The binding site on the putative mRNA interferase YoeB posed a problem of mixed chemistry. Its strands and loops placed nonpolar residues such as leucine, valine and phenylalanine among charged side chains, many of them arginine and lysine. A binder had to cover the oily surface without leaving the neighbouring polar groups stranded.

Target sequence: MRSLVFEGRTWEAYETMRLKDRKLHDATRKIIKELIHCADPGLGTGKPEPLKHNLSGFWSRRLSRKDRIVYKFDETSIYVFALGGHYDER

Starting minibinder, 87 residues: MSERQRELNRRKIRIALEIARRVLKPEKHLEKFKEGLRRNGARALDSLQDFISMFSEVFPDDDPSGEEFNDFLNAYVEHKERVRRNQ

Backbone model:
């Protein structure tokens, strides 16, 4: 099982999902749980796709029909770099 | 906000639109991107998280395509580098 790291403001985004979009938060939680427990985080639900060029080493998966997660991984950890969604704390 | 900051924000948006015109092929995608920038301002370009949040707000499912999304994210990173070098 890999450790989970929320990079930048992604923990805040995840918390905002829980408060403002429970359905998206539930979907995100399921994807994250799969990511930390699976042998290969490059395979699984949500159409995982490796990103290219300047984002080589990053991956995306769909959290819903329109919202995506951007992540990286190594042997020990999952790193969450972005979470989609409709939230505004400004 | 200072005049320097307002000028930097205008430049960020101009560069992002130049990139978007190159990458977003259907005119409707470019118009949606412009609307996203109008709603969110230059802050949408401050981080990958802010950019992805704007993307989710204005683009419907599967539109743009997964390949377009990838290309646009790479262009966003290039935009960040161009802006960073000039600060």

All structures and changes in binding here came from computation, not measurement. Each mutant of the binder was compared with the parent sequence, meaning the best design up to that point.

## Mutant 1: L48M/P60E

Binder Leu48, in helix 4, lay against target Ala82, and loop residue Pro60 grazed target Lys66. With L48M/P60E, a large enhancement of binding was predicted, and the mutant became the parent sequence. Met48 reached target Val70 as well as Ala82, Glu60 settled against Lys66, and binder Ile52 gained packing. The longer, flexible methionine may have fitted the nonpolar surface better, but neither mutation was tested alone.

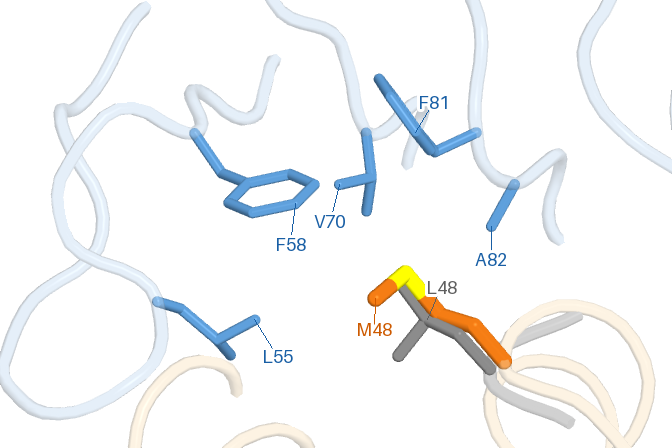
L48M near target Val70 and Ala82, with the old side chain gray, the new one orange and target residues blue. Throughout, dashed lines are the polar contacts of just the one model drawn; only those that persist from model to model count as bonds in the text.

## Mutant 2: N70Q

Binder Asn70, in helix 5, touched target Leu51 and Lys52 and hydrogen-bonded to the Lys52 backbone. With N70Q, predicted binding went down, so asparagine stayed. Gln70 kept the hydrogen bond but no longer packed against Lys52, and binder Ile52 lost packing too. The extra methylene probably made the amide too long for a snug fit.

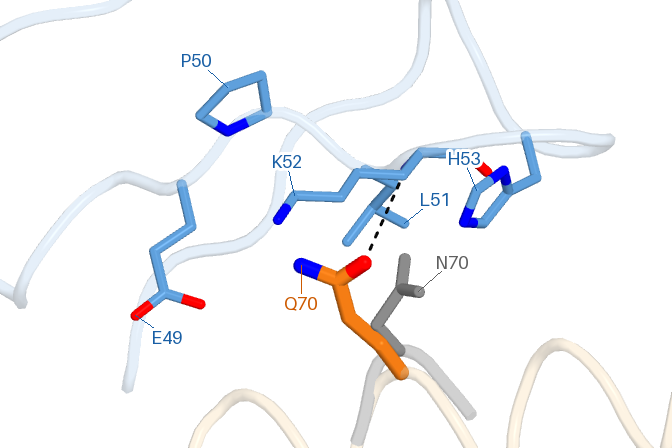
N70Q beside target Leu51, Lys52 and His53.

## Mutant 3: R11L/I52V

Binder Arg11, in helix 1, had no lasting target contact, whereas Ile52, in helix 4, met target Arg68, Ala82, Leu83 and Gly84. The R11L/I52V mutant was predicted to bind better and became the parent sequence. Leu11 stayed off the interface, Val52 touched only Ala82, and binder Glu57 gained a hydrogen bond to target His86. The contacts did not readily explain the gain or show which mutation supplied it.

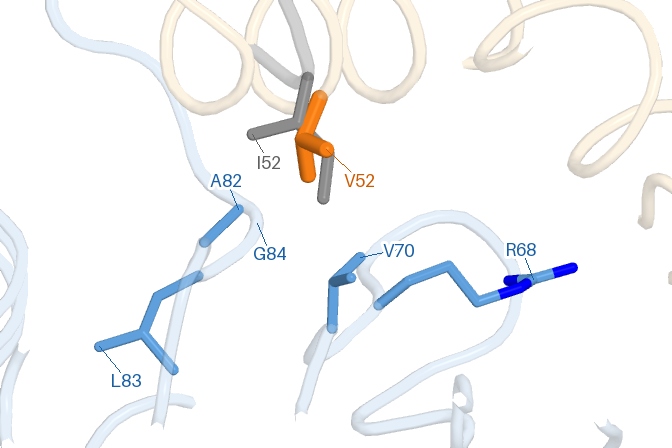
I52V near target Arg68, Ala82, Leu83 and Gly84.

## Mutant 4: M48L/P64T

Binder Met48 now rested on target Phe58 and Val70. Pro64, in the binder loop before helix 5, lay against target Lys66 and hydrogen-bonded through its backbone to Arg62 and Arg68. The predicted result of M48L/P64T was severe impairment of binding, and the pair was dropped. Leu48 shifted to target Phe81 and Ala82. Thr64 kept the backbone bonds and added a bond to Arg68, but left Lys66. Either change in packing could have been responsible.

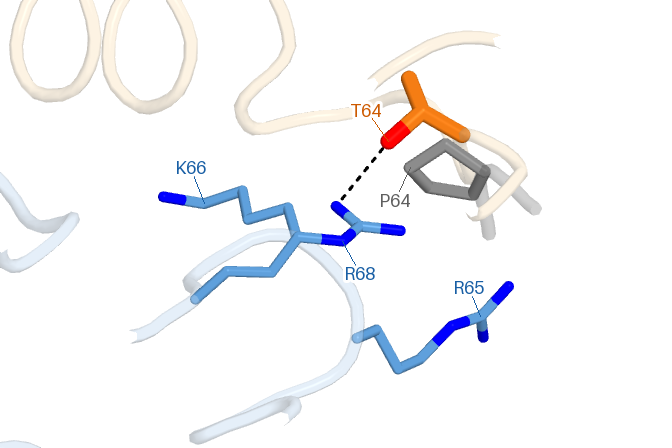
P64T beside target Arg65, Lys66 and Arg68.

## Mutant 5: M54L

Binder Met54, in helix 4, made no persistent contact with the target. With M54L, computed binding stayed about level, and methionine was retained. Leu54 found no partner either, so this exchange of nonpolar side chains probably left the interface undisturbed.

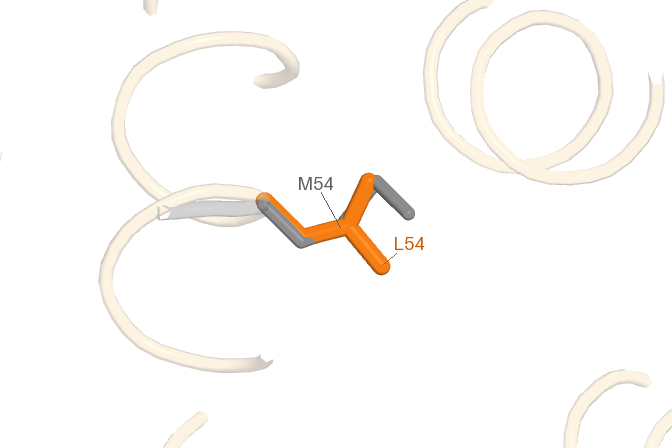
M54L, with no target residue close enough to be drawn.

## Mutant 6: R39H

Binder Arg39, in helix 2, formed a salt bridge with target Asp88. The R39H mutant was predicted to bind about as well as the parent sequence, which was kept. His39 had no stable target contact. The bridge was apparently worth little, as is common for ion pairs that compete with water.

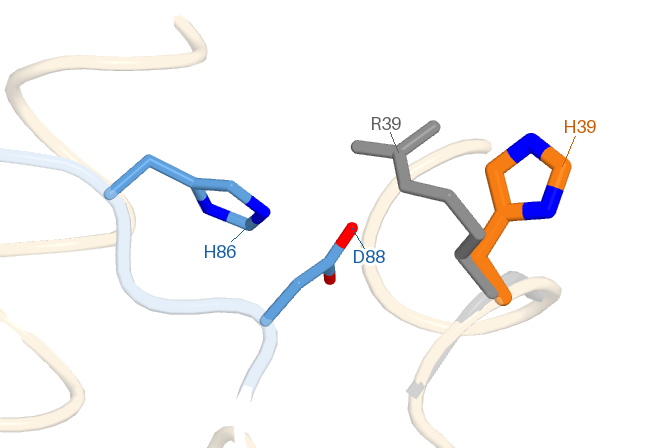
R39H near target His86 and Asp88.

## Mutant 7: G66N

Binder Gly66, in helix 5, only brushed target Glu49 and Arg62. G66N had essentially no net effect on predicted binding and was not carried forward. Asn66 hydrogen-bonded to target Glu49, Arg62 and Arg68, while binder Ser56 lost its bond to the target Lys66 backbone. The new bonds may only have repaid that loss and the cost of stripping water from polar groups.

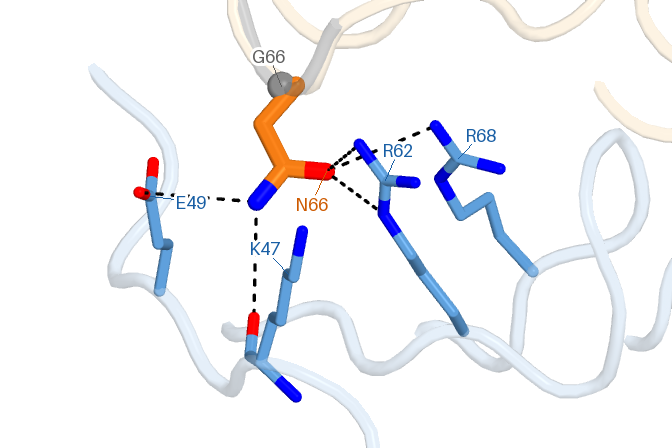
G66N near target Glu49, Arg62 and Arg68.

## Mutant 8: P64D

The binder's loop proline, Pro64, touched target Lys66 and offered its backbone to Arg62 and Arg68. With P64D, predicted binding fell sharply, and proline stayed. Asp64 made only glancing contact with Arg62, and binder Asp63 lost its salt bridge to that arginine. An acid might seem suited to such a basic patch, but loop shape probably mattered more than added charge.

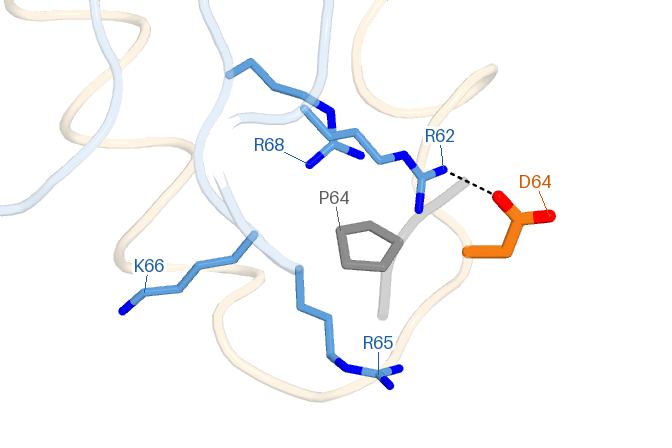
P64D near target Arg62, Lys66 and Arg68.

## Mutant 9: P64W/N74L

P64W/N74L replaced the same proline along with binder Asn74, in helix 5, which bonded to the backbone of target Lys52 and Asn54 and touched His53 and Leu55. This mutant bound far worse in the prediction and was set aside. Trp64 preserved the backbone bonds but not the packing on target Lys66. Leu74 kept its packing, but its hydrocarbon side chain could not hydrogen-bond. Both losses may have contributed.

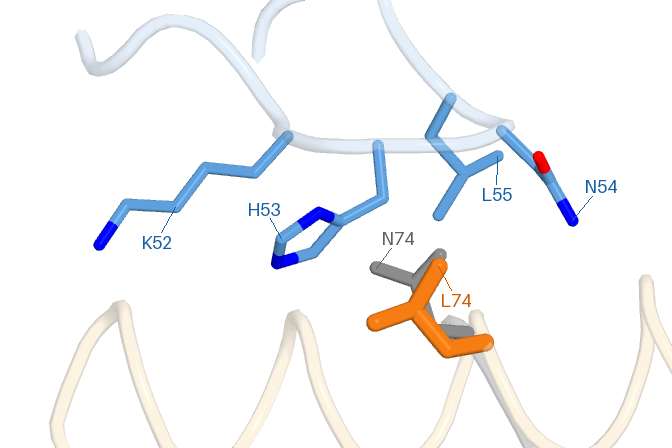
N74L beside target Lys52, His53, Asn54 and Leu55.

## Mutant 10: V52Y/S53L

In binder helix 4, Val52 touched target Ala82 and Ser53 bonded to the backbone of target Gly85. V52Y/S53L led to a predicted impairment of binding and was not kept. Tyr52 packed more widely and bonded to the backbone of target Arg68 and Gly84, but Leu53 lost the serine's bond and binder Met48 left target Val70. The added bulk may have shifted the helix.

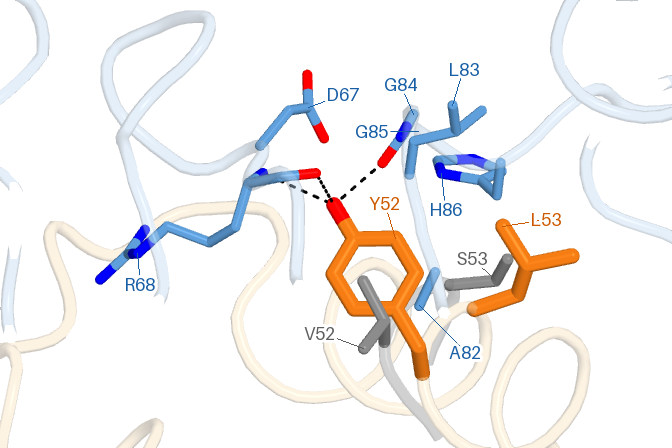
V52Y/S53L near target Arg68, Ala82, Gly84 and Gly85.

## Mutant 11: M48F/V77F

Binder Met48 sat on target Phe58 and Val70, and Val77, in helix 5, on target Asn54 and Leu55. Modelled binding went down with M48F/V77F, leaving the parent sequence unchanged. Phe48 met target Leu55, Val70, Phe81 and Ala82, while Phe77 kept the valine's partners. Binder Leu73 lost contact with Val70, suggesting that one or both rigid rings crowded the nonpolar patch.

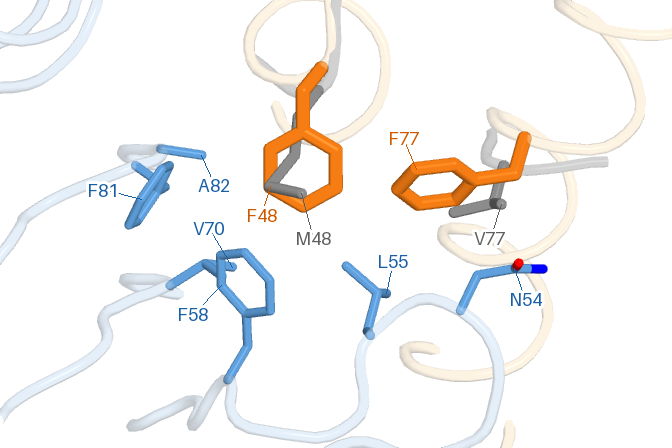
M48F/V77F near target Asn54, Leu55, Phe58 and Val70.

## Mutant 12: E57F

Binder Glu57, in helix 4, touched and hydrogen-bonded to target His86. The E57F mutant was predicted to bind better and became the parent sequence. Phe57 lay against target Tyr87, which also gained hydrogen bonds with Asn40 and the Gly36 backbone in binder helix 2. The new ring plausibly held the tyrosine where that helix could engage it.

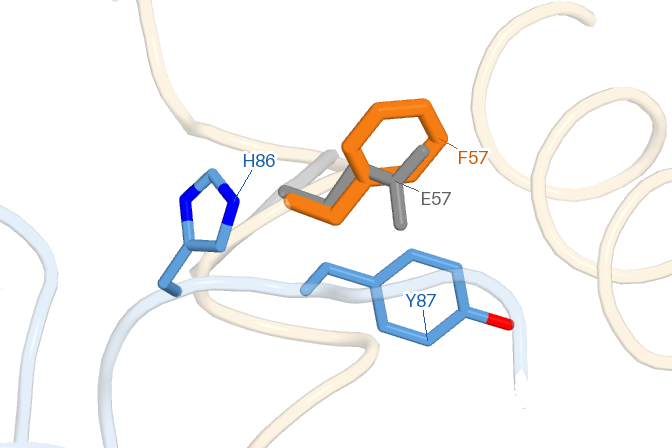
E57F beside target His86 and Tyr87.

## Mutant 13: N40Y/V77N

Binder Asn40 touched target Tyr87 and bonded to it and to the backbone of Asp88 and Arg90, while binder Val77 covered target Asn54 and Leu55. N40Y/V77N impaired predicted binding and was dropped. Tyr40 still touched Tyr87 but lost the hydrogen bonds, and binder Phe57 parted from that ring. Asn77 bonded to the Asn54 backbone but left Leu55. Bulk at one position or polarity at the other could have explained the decline.

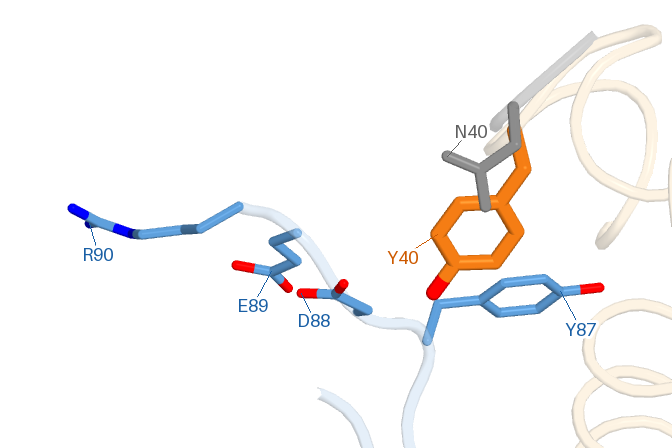
N40Y near target Tyr87, Asp88 and Arg90.

## Mutant 14: S47Y/D62T

In the binder's loops, Ser47 skimmed target Arg9, and Asp62 bonded through its backbone to target Arg65. With S47Y/D62T, computed binding dropped steeply, and neither mutation was kept. Tyr47 leaned on Arg9, Thr62 scarcely reached Arg65, and binder Gly36 and Asn40 let go of target Tyr87. The disturbance seemed to spread beyond the mutated loops, though its source was not isolated.

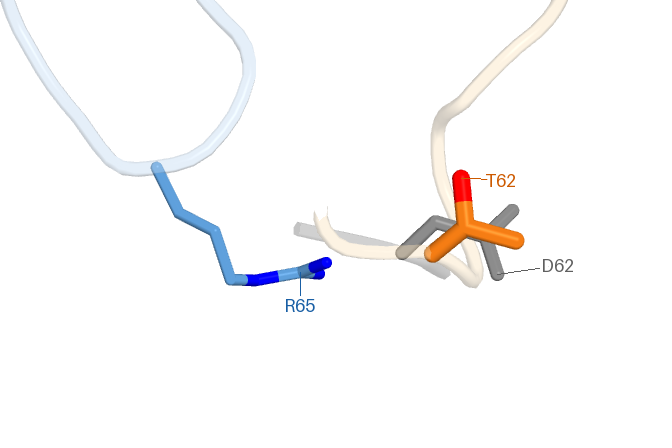
D62T beside target Arg65.

## Mutant 15: P64A

P64A put a small, uncharged residue in place of binder Pro64, which still engaged target Arg62, Lys66 and Arg68. The mutant was predicted to bind far worse, so proline remained. Ala64 retained the backbone bonds, but the Lys66 packing vanished, as did the salt bridge from binder Asp63 to target Arg62. Every replacement tried here lost that packing, suggesting that the proline ring served both as a contact surface and as a restraint on the loop.

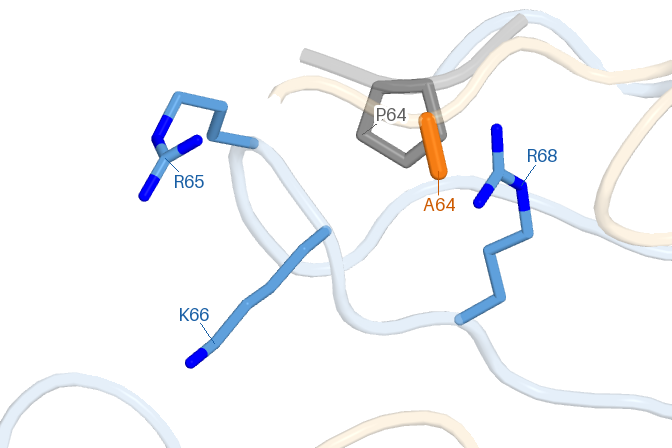
P64A beside target Arg65, Lys66 and Arg68.

## Mutant 16: G36Q/D63K

The backbone of binder Gly36, in helix 2, bonded to target Tyr87, and loop residue Asp63 paired with target Arg62 and touched Arg65. G36Q/D63K brought a predicted impairment of binding and was discarded. Gln36 had no lasting contact, and binder Met54 and Phe57 came away from Tyr87. Lys63 still touched Arg65 but lost the salt bridge. Charge repulsion and disruption around the tyrosine were both plausible causes.

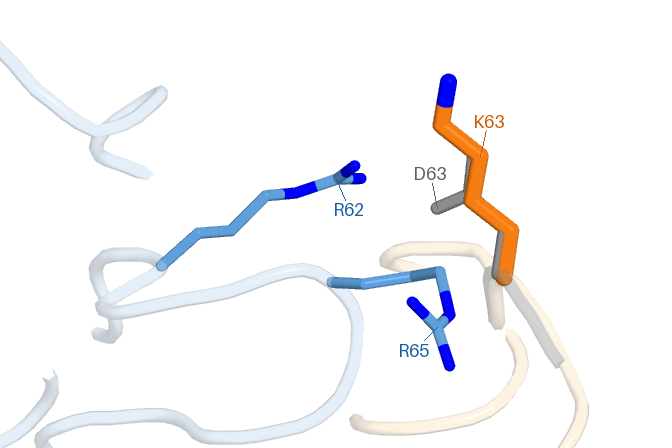
D63K near target Arg62 and Arg65.

## Mutant 17: R39K/F69I

Binder Arg39 now lay against target Tyr87, and Phe69, in helix 5, spanned target Leu51, Ser60, Arg68 and Val70. Predicted binding went down with R39K/F69I, and the parent sequence stood. Lys39 formed a salt bridge with target Asp88, Ile69 reached only Arg68, and binder Leu73 left target Leu55. Loss of the broad aromatic ring was a likely cost, although it was not separated from R39K.

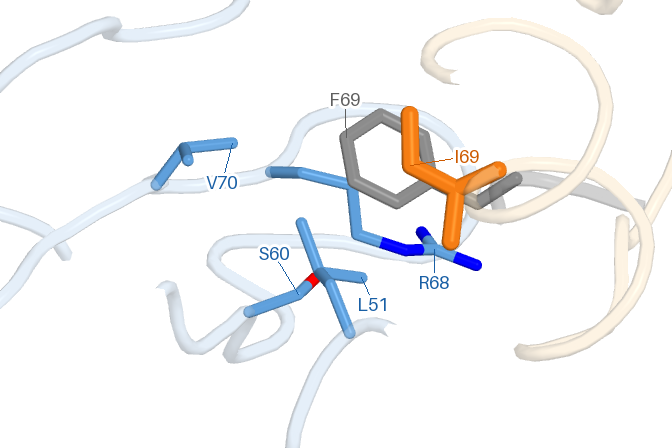
F69I near target Leu51, Ser60, Arg68 and Val70.

## What the predictions favored

The best design overall was mutant 12, which carried R11L/L48M/I52V/E57F/P60E. It was predicted to bind far better than the starting design, with a confidently modelled interface.

Final sequence: MSERQRELNRLKIRIALEIARRVLKPEKHLEKFKEGLRRNGARALDSMQDFVSMFSFVFEDDDPSGEEFNDFLNAYVEHKERVRRNQ

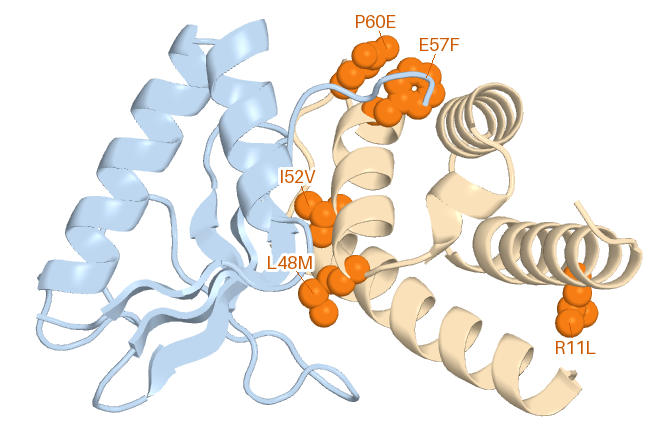
The final complex, with the target pale blue, the binder pale orange and side chains that differ from the start as orange spheres.

The predictions favored a closely fitted nonpolar centre, with binder Met48, Val52, Phe69, Leu73 and Val77 covering target Leu51, Leu55, Phe58, Val70 and Ala82. At target Tyr87, they favored an aromatic side chain at binder position 57, supported by hydrogen bonds from Gly36 and Asn40. The clearest preference was for proline at binder position 64, facing target Arg62, Lys66 and Arg68.

Around these contacts, the best design used acids at binder positions 50 and 63 to pair with target arginines, and short amides at 70 and 74 to bond to target backbone. The changes to avoid were replacing Pro64 and lengthening Asn70. Paired mutations argued, less certainly, against large rings at binder positions 40, 48, 52 and 77, a smaller side chain at 69, a positive charge at 63, and changing Ser47 and Asp62 together. Extra hydrogen bonds alone were no guarantee of better predicted binding.